Scientist: The target is a DUF5615 domain-containing protein from Chloroflexota.

Target sequence: MIVVDENLHDQRLMTAIAGWYHGQVVSVTTLRPGSLIKDEAIPALLRKAARPTFVTINTADFWKKVQPHNAYCVVAVALPKERIREVPTFLQRLLRLPGFKTKALRMAKVVRLSPNYIEYYESDRKIQSFLWPG

Starting minibinder sequence: GEEEERRVRRRLRREARRFVRENREALVRYLRENADLGEAEVEDDLEDMLQGVIQKMVQAGMEAYRRAQQ

A model of the two together, with the target as the first chain:
């Protein structure tokens, strides 16, 4: 399950992800319909879903802020709003990497994607960093 | 309208769920071979992928319905 943040709730963006991703693609708004969802409440909602990978461009509120948990993965894509159409491509590149290919491998990771490199931390909060392969 | 579209979507979802239930073994075999899961796969990933099939079938059905309304 890929869960997109509210500001990524765009049919074209979600269809682009679904073009290569075999699992479910949903908006975070479907986890709690009819309510405003504060960023602070998102980890609790994700723990109730089926081990989702949550995708956002809001690095400021999620990167280094979210406690890792075995019930979810958080992916913060460090792109400006003008480049949100590239999010599906960055996400696909991530999910092709051996350490991120399956739902189980992604759990308990908080990931930051940028044009040049990937960063992530786990429960020890130590930042791992590497260049995009290829 | 919006109410009619919700009724059509609900029917399409029910039909897609029935199809997946009736064809589960064949769909699981297809997904194992084509989803790049490797030898060590998690049953939880396969279940999510079957829900993904349902979601795609409903989307395709809604697109066909909208074309028929033109």
């Amino acid at each position: 399950m890929i869960v997109v943040d509210e500001n990524l709730h765009d049919q074209r963006l979600m269809t682009a992800i679904a073009g290569w991703y075999h699992g479910q693609v949903v908006s975070v708004t479907t986890l709690r319909p009819g309510s405003l969802i504060k960023d602070e409440a998102i980890p609790a909602l994700l723990r109730k879903a089926a081990r989702p990978t949550f995708v956002t461009i809001n690095t400021a509120d999620f990167w280094k802020k979210v406690q890792p948990h075995n019930a979810y993965c958080v992916v913060a894509v460090a792109l400006p709003k003008e480049r949100i159409r590239e999010v599906p491509t960055f996400l696909q590149r991530l999910l092709r990497l051996p350490g991120f290919k399956t739902k189980a491998l992604r759990m308990a990771k908080v990931v930051r994607l940028s044009p040049n490199y990937i960063e992530y931390y786990e429960s020890d909060r130590k930042i791992q960093s590497f260049l995009w392969p290829g | 309208g919006e109410e009619e579209e919700r009724r059509v979507r609900r029917r399409l979802r029910r039909e897609a769920r029935r199809f997946v239930r009736e064809n589960r073994e064949a769909l699981v075999r297809y997904l194992r071979e084509n989803a790049d899961l490797g030898e060590a796969e998690v049953e939880d990933d396969l279940e999510d992928m079957l829900q993904g099939v349902i979601q795609k079938m409903v989307q395709a059905g809604m697109e066909a319905y909208r074309r028929a309304q033109q």

Colleague: All structures and binding outcomes here are computed predictions, based on how a model rates the interface, and none is measured.

Scientist: What happens with the binder mutations p.Asp45Pro + p.Gln55Arg?

Colleague: The candidate is predicted to bind far worse, so the starting design remains the running best. There, in the binder's second helix, Asp45 rests against target Lys103 and Gln55 hydrogen-bonds to the backbone of target Val25. The candidate has no reliable placement. Proline may disrupt the helix, and arginine may fit poorly against that backbone.

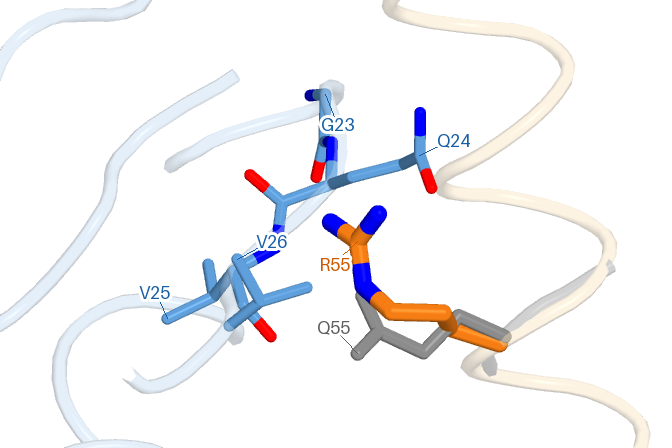
The binder's p.Gln55Arg is overlaid on the earlier pose near target Gln24 and Val25, with the old side chain gray, the new one orange and target residues blue. Each close-up shows one of several predicted models, with close polar atoms joined by dashes; a bond that most other predictions lack is treated as absent in the text.

Scientist: And p.Asp44His + p.Asp48Arg?

Colleague: Predicted affinity falls. Binder Asp44 forms salt bridges with target Arg51 and Lys103. A helical turn along, Asp48 hydrogen-bonds to target Tyr21, Gln24 and the backbone of Met1. The new contacts are uncertain, but losing two acids and adding a positive charge probably suits this basic patch poorly.

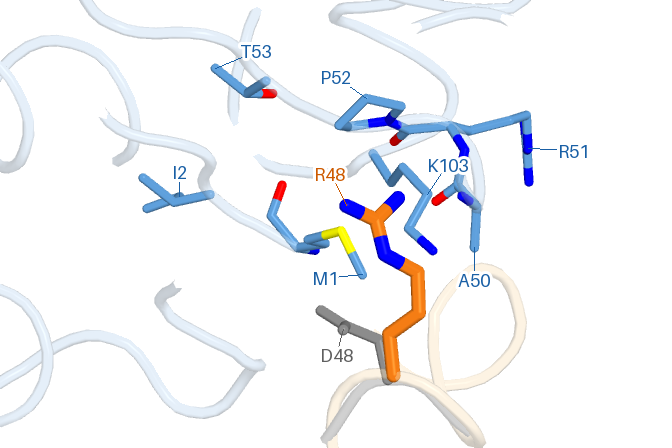
The binder's p.Asp48Arg is overlaid on the earlier pose near target Met1, Arg51 and Lys103.

Scientist: What about p.Asp48Glu + p.Met49Leu?

Colleague: That is expected to hurt, and no clear binding arrangement emerges. Glutamate keeps the charge, but its extra carbon may overshoot the hydrogen bonds of binder Asp48. Branched leucine may also lie against target His22 less comfortably than flexible Met49 does. Either could be responsible.

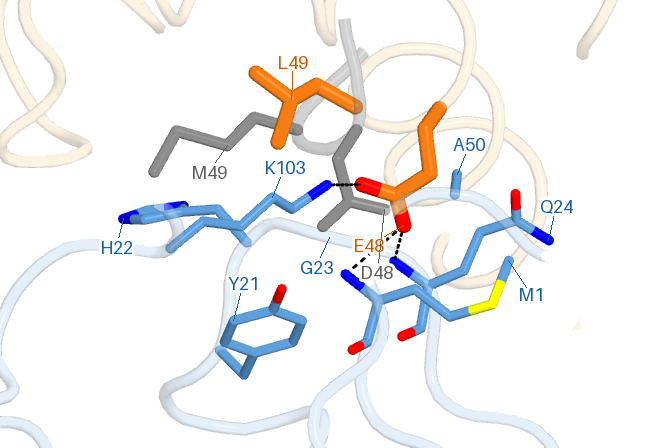
The binder's p.Asp48Glu + p.Met49Leu appears with target Met1, His22 and Gln24.

Scientist: How does p.Asp44Phe + p.Gln55Ala fare?

Colleague: It is predicted to bind worse, with its position unresolved. Phenylalanine cannot reproduce binder Asp44's salt bridges to target Arg51 and Lys103, and alanine lacks the amide that reaches target Val25. Losing those polar links is a plausible cause.

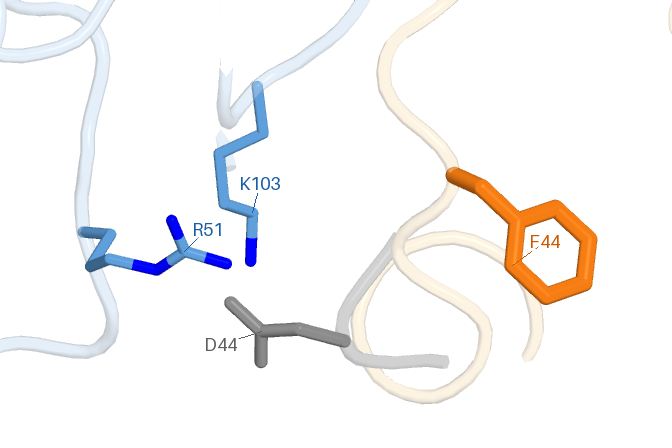
The binder's p.Asp44Phe is overlaid on the earlier pose beside target Arg51 and Lys103.

Scientist: Take p.Ala35Leu + p.Met49Leu + p.Gln55Glu.

Colleague: Predicted affinity falls sharply. Ala35, in the binder's loop, only grazes target His22, the residue Met49 leans on, so two leucines might crowd it. Glutamate also lacks Gln55's side-chain hydrogen-bond donor. Without a dependable complex, these remain inferences.

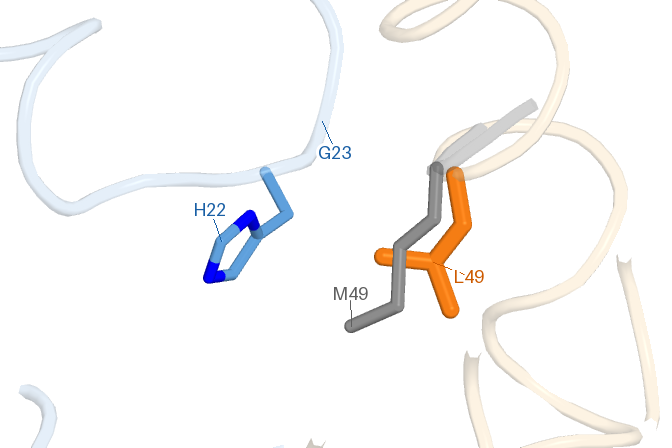
The binder's p.Met49Leu is shown with target His22 and Gly23.

Scientist: What comes of p.Asp36Gly + p.Asp48Ser?

Colleague: The pair is predicted to be very damaging, and the model cannot place it with confidence. Glycine removes the acid pairing the binder's loop with target Lys101. Serine is probably too short to maintain Asp48's hydrogen bonds around target Met1 and Gln24.

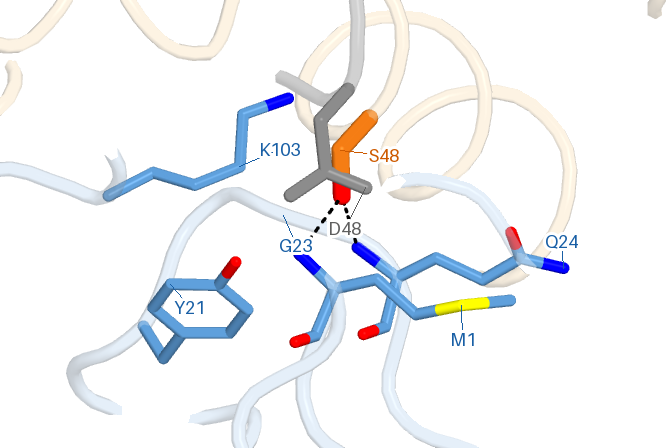
The binder's p.Asp48Ser is drawn with target Met1, Tyr21 and Gln24.

Scientist: And p.Gln51Ala + p.Lys56Ala?

Colleague: This candidate is predicted to bind better and becomes the running best. Binder Ala51 still packs against target Gln24, while Ala56 gives up lysine's hydrogen bonds to the backbone of target Ala18 and Tyr21. The binder's Asp36 and Leu37 now meet target Trp20, and Asp36 hydrogen-bonds to target Gln92. However, Asp36 loses its salt bridge to target Lys101, and Asp44 loses its own. That mixed exchange doesn't explain the gain, though alanine's preference for helices may contribute.

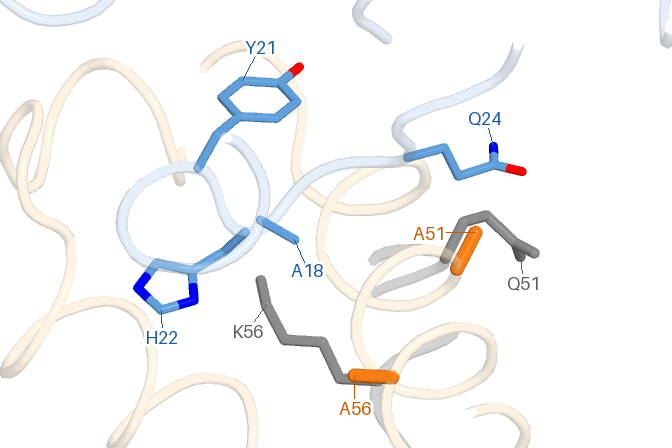
The binder's p.Gln51Ala + p.Lys56Ala appears with target Ala18, Tyr21 and Gln24.

Scientist: From there, what does p.Leu31His + p.Asp36Trp + p.Met49Leu do?

Colleague: It is expected to hurt badly. In the running best, Leu31 of the binder's first helix joins Met49 against target His22, and Asp36 pairs with target Arg96. The candidate's placement is unclear. Histidine makes one packing contact more polar, and tryptophan replaces an acid with a bulky ring, so several things may be disturbed.

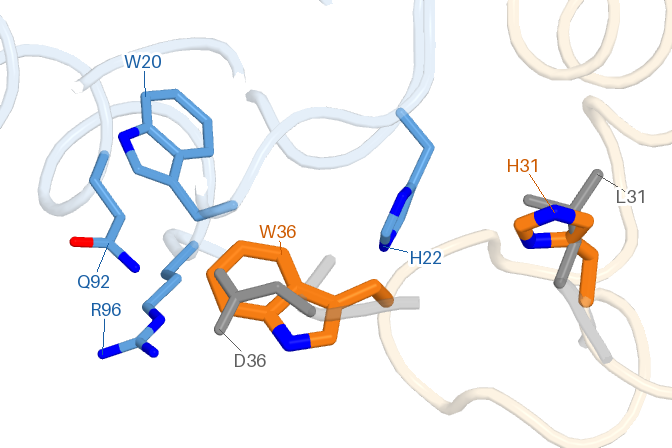
The binder's p.Leu31His + p.Asp36Trp is overlaid on the earlier pose near target Trp20, His22, Gln92 and Arg96.

Scientist: How about p.Gly38Ser + p.Glu39Pro + p.Glu41Asp?

Colleague: The trio is predicted to be advantageous, and all three carry forward into the running best. Binder positions 38 and 39 make no lasting target contact before or after. Asp41 still touches target Thr102 but drops glutamate's links to target Lys103 and Arg106. Meanwhile, binder Asp36 leaves target Trp20, Gln92 and Arg96 for Lys101, which Leu37 also contacts. Serine followed by proline often stabilizes the start of a helix, which could help position the neighboring loop, but no mutation is isolated.

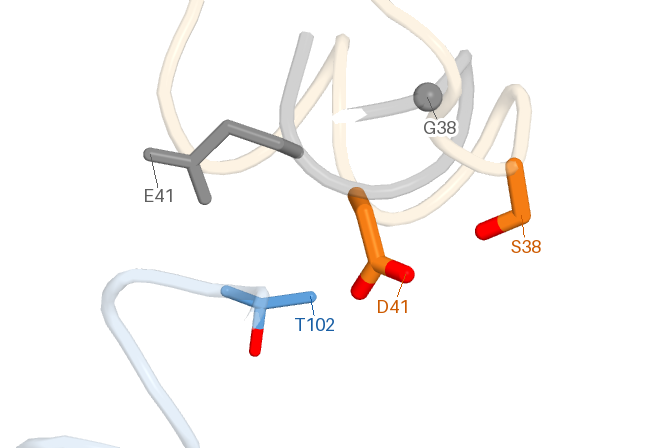
The binder's p.Gly38Ser + p.Glu41Asp is shown with target Thr102, the old binder overlaid on the new pose.

Scientist: What about p.Gly52Ala + p.Ala56Lys?

Colleague: Predicted affinity rises, making this the running best. Binder Gly52 only brushed the target, whereas alanine's methyl group packs against target Gly23 and Gln24. The restored Lys56 again hydrogen-bonds to the backbone of target Ala18 and Tyr21. Binder Asp44 regains its salt bridge to target Lys103, and Asp45 hydrogen-bonds to target His22, which binder Leu31 leaves. Alanine may fill a gap and steady the helix, though it shares any credit with lysine.

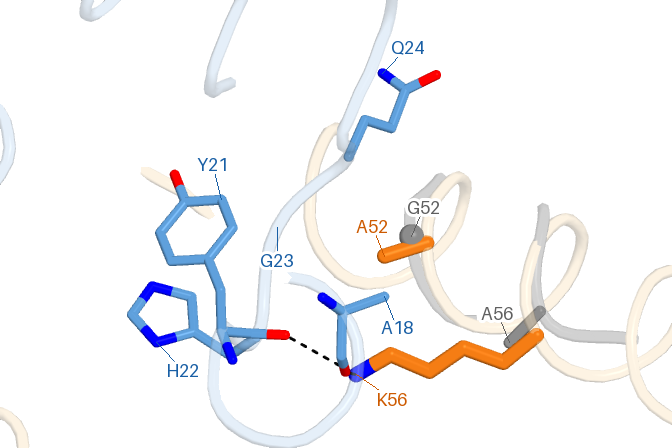
The binder's p.Gly52Ala + p.Ala56Lys is drawn with target Ala18, Tyr21, Gly23 and Gln24.

Scientist: And p.Leu37His + p.Lys56His + p.Gln59Glu?

Colleague: That is predicted to bind much worse, with no trustworthy arrangement. Histidine may match neither binder Leu37's packing against target Lys101 nor Lys56's reach to the target backbone. Binder Gln59 only skims target Gln11 and Thr15, so its role is hard to judge.

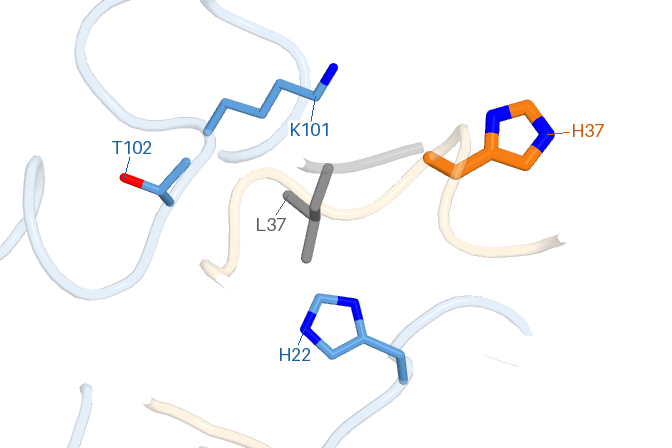
The binder's p.Leu37His is overlaid on the earlier pose near target His22, Lys101 and Thr102.

Scientist: What happens with p.Met49Asn + p.Ala51Leu?

Colleague: Predicted affinity falls steeply, and the new contacts cannot be established. Asparagine is shorter and more polar than binder Met49, so it probably covers target His22 poorly. Leucine may be too bulky where binder Ala51 meets target Gln24.

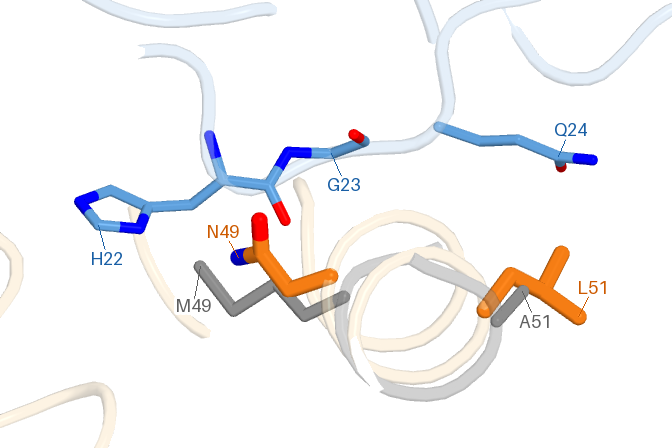
The binder's p.Met49Asn + p.Ala51Leu appears with target His22, Gly23 and Gln24.

Scientist: Consider p.Asp41Leu + p.Gln59His.

Colleague: Those are predicted to be highly damaging. Binder Asp41 touched target Thr102, but neither new side chain holds a contact, and the binder shifts. Its Asp45 gains contacts with target Thr102 and Lys103, and Asp48 bonds to target Tyr21. However, binder Asp36 loses both links to target Lys101, and Asp44 loses a hydrogen bond to target Lys103. The new contacts apparently don't compensate.

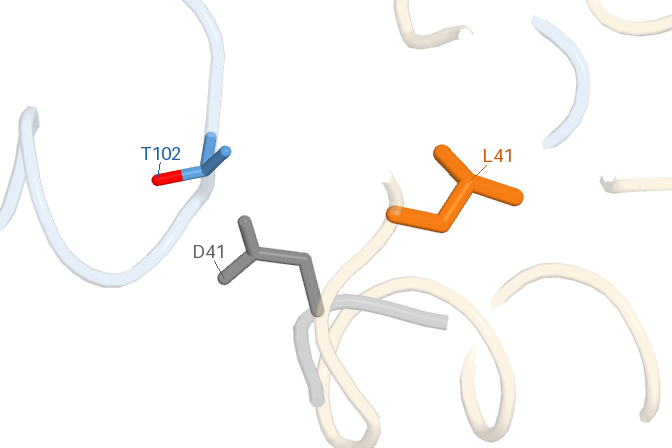
The binder's p.Asp41Leu is shown beside target Thr102.

Scientist: How does p.Asp45Thr + p.Ala51Gln do?

Colleague: It is expected to hurt considerably, and its placement is uncertain. Binder Asp45 now links target His22 and Lys103 through a hydrogen bond and a salt bridge. Threonine lacks the charge and is less suited to helices. Returning to the starting glutamine at binder position 51 may also cost something.

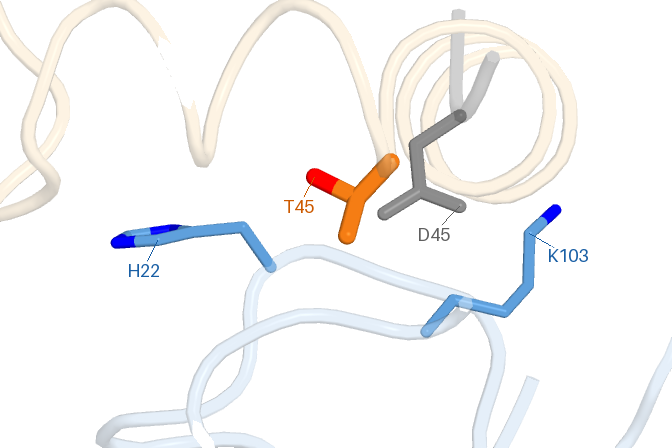
The binder's p.Asp45Thr is drawn between target His22 and Lys103.

Scientist: And p.Asp44Arg + p.Asp45Asn + p.Asp48Tyr?

Colleague: The candidate is predicted to bind far worse, without a convincing complex. Three acids disappear from the binder's helix. Arginine probably repels target Arg51 and Lys103, asparagine cannot form a salt bridge, and tyrosine may crowd target Met1 and Gln24.

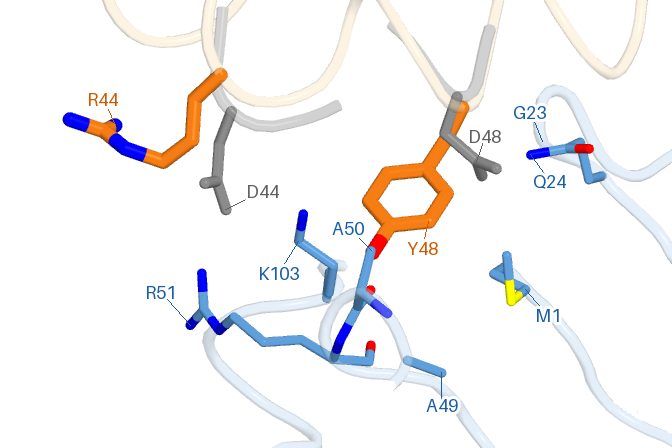
The binder's p.Asp44Arg + p.Asp48Tyr is overlaid on the earlier pose near target Met1, Gln24, Arg51 and Lys103.

Scientist: What of p.Asp36Tyr + p.Asp48His?

Colleague: Predicted affinity falls a long way, and the binder's position is left in doubt. Tyrosine cannot keep binder Asp36's salt bridge to target Lys101. Histidine's ring probably fits Asp48's hydrogen-bonding site poorly, consistent with the other replacements there.

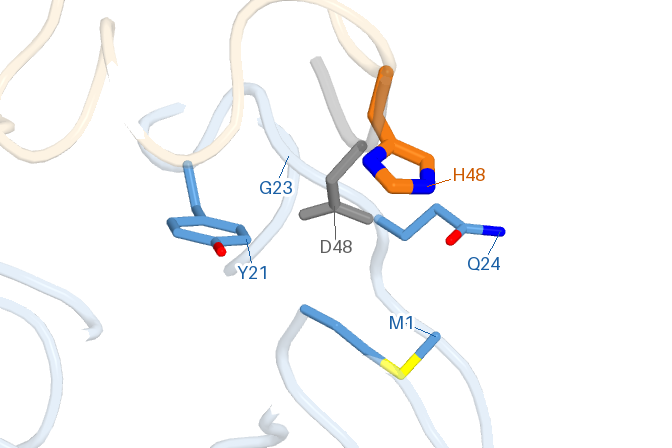
The binder's p.Asp48His appears with target Met1, Tyr21 and Gln24.

Scientist: What does p.Met49Thr + p.Lys56Leu do?

Colleague: It is expected to hurt severely, with no well-defined contacts. Threonine may fall short of target His22, and leucine cannot donate lysine's hydrogen bonds to target Ala18 and Tyr21. An earlier candidate improved without binder Lys56, though, so losing those bonds may not be the whole explanation.

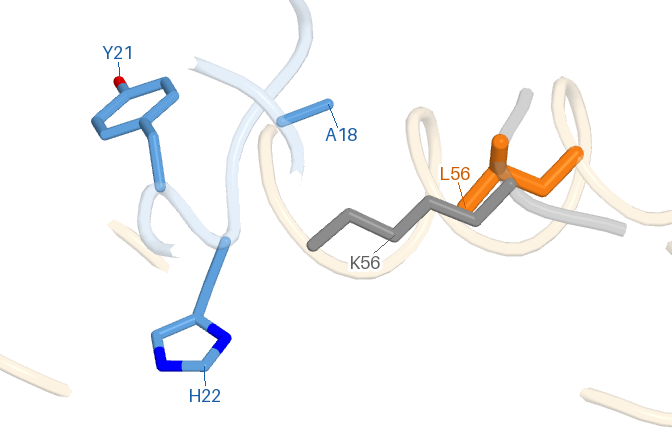
The binder's p.Lys56Leu is shown with target Ala18, Tyr21 and His22.

Scientist: How about p.Leu37Gln + p.Asp44Arg + p.Ala52Lys?

Colleague: That combination is predicted to be very damaging, and no firm placement emerges. Glutamine makes the binder's contact with target Lys101 more polar, and arginine again faces the positive target Arg51 and Lys103. Lysine probably lacks room where binder Ala52 meets target Gly23 and Gln24.

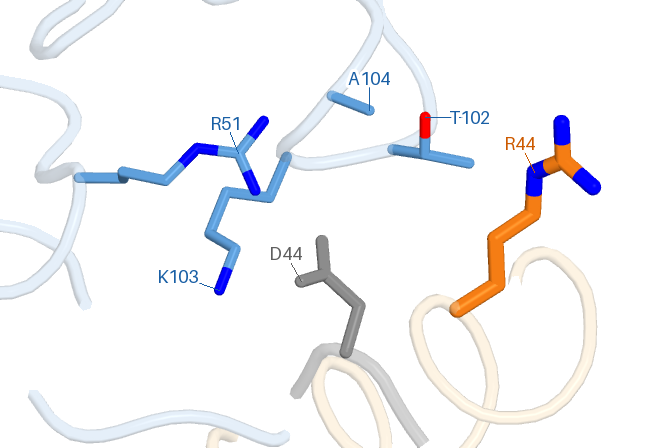
The binder's p.Asp44Arg is overlaid on the earlier pose near target Arg51 and Lys103.

Scientist: And p.Leu37Gln + p.Asp45Tyr?

Colleague: It is predicted to bind much worse, with its arrangement unresolved. Glutamine may weaken the packing of binder Leu37 against target Lys101, while tyrosine puts an uncharged ring where Asp45 joins target His22 and Lys103.

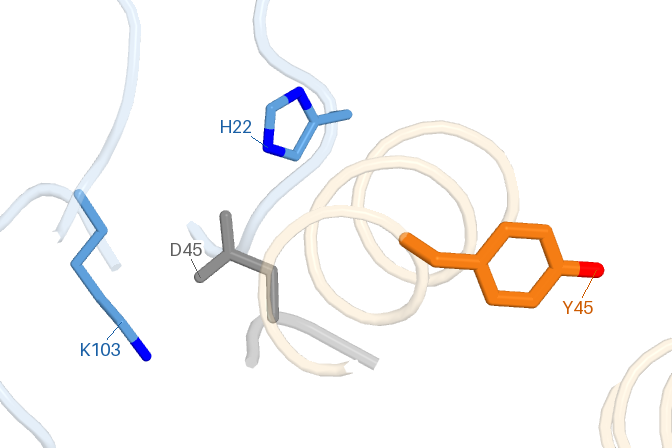
The binder's p.Asp45Tyr is overlaid on the earlier pose beside target His22 and Lys103.

Scientist: Which design comes out best overall?

Colleague: The one carrying p.Gly38Ser + p.Glu39Pro + p.Glu41Asp + p.Gln51Ala + p.Gly52Ala, with Lys56 restored. It is predicted to bind far better than the start, and its interface is confidently modelled.

Its sequence is: GEEEERRVRRRLRREARRFVRENREALVRYLRENADLSPADVEDDLEDMLAAVIQKMVQAGMEAYRRAQQ

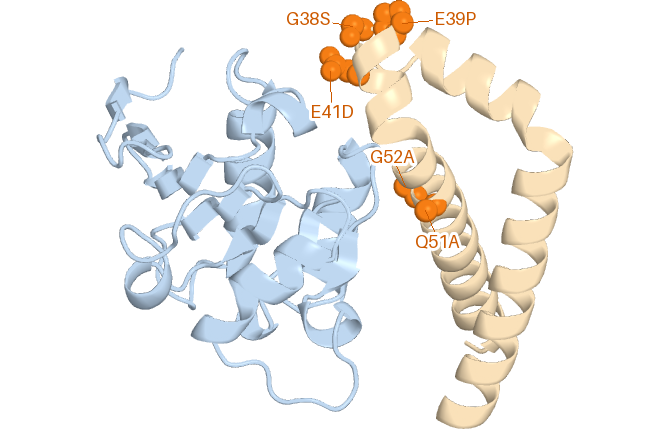
The whole final complex shows the target in pale blue and the binder in pale orange, with side chains that differ from the start as orange spheres.

Scientist: So what does this target want from a binder?

Colleague: The predictions favor short acids facing its basic residues: binder Asp36 for target Lys101, Asp44 for Arg51 and Lys103, and Asp45 for Lys103 and His22. Binder Asp48 supplies hydrogen bonds to target Met1 and Gln24, and every candidate replacing it fares worse, even with glutamate.

For packing, they favor binder Leu37 against target Lys101, Asp41 against Thr102, Met49 against His22, and small alanines at 51 and 52 against Gln24. Binder Gln55 and Lys56 provide long hydrogen-bond donors to the target backbone, while Ser38 and Pro39 may support the helix's start.

They disfavor neutral or positive replacements for those acids, bulk at binder positions 51 and 52, polar residues at 37 and 49, and proline within the contacting stretch of helix. Because the mutations always come in groups, each single-position preference remains an inference.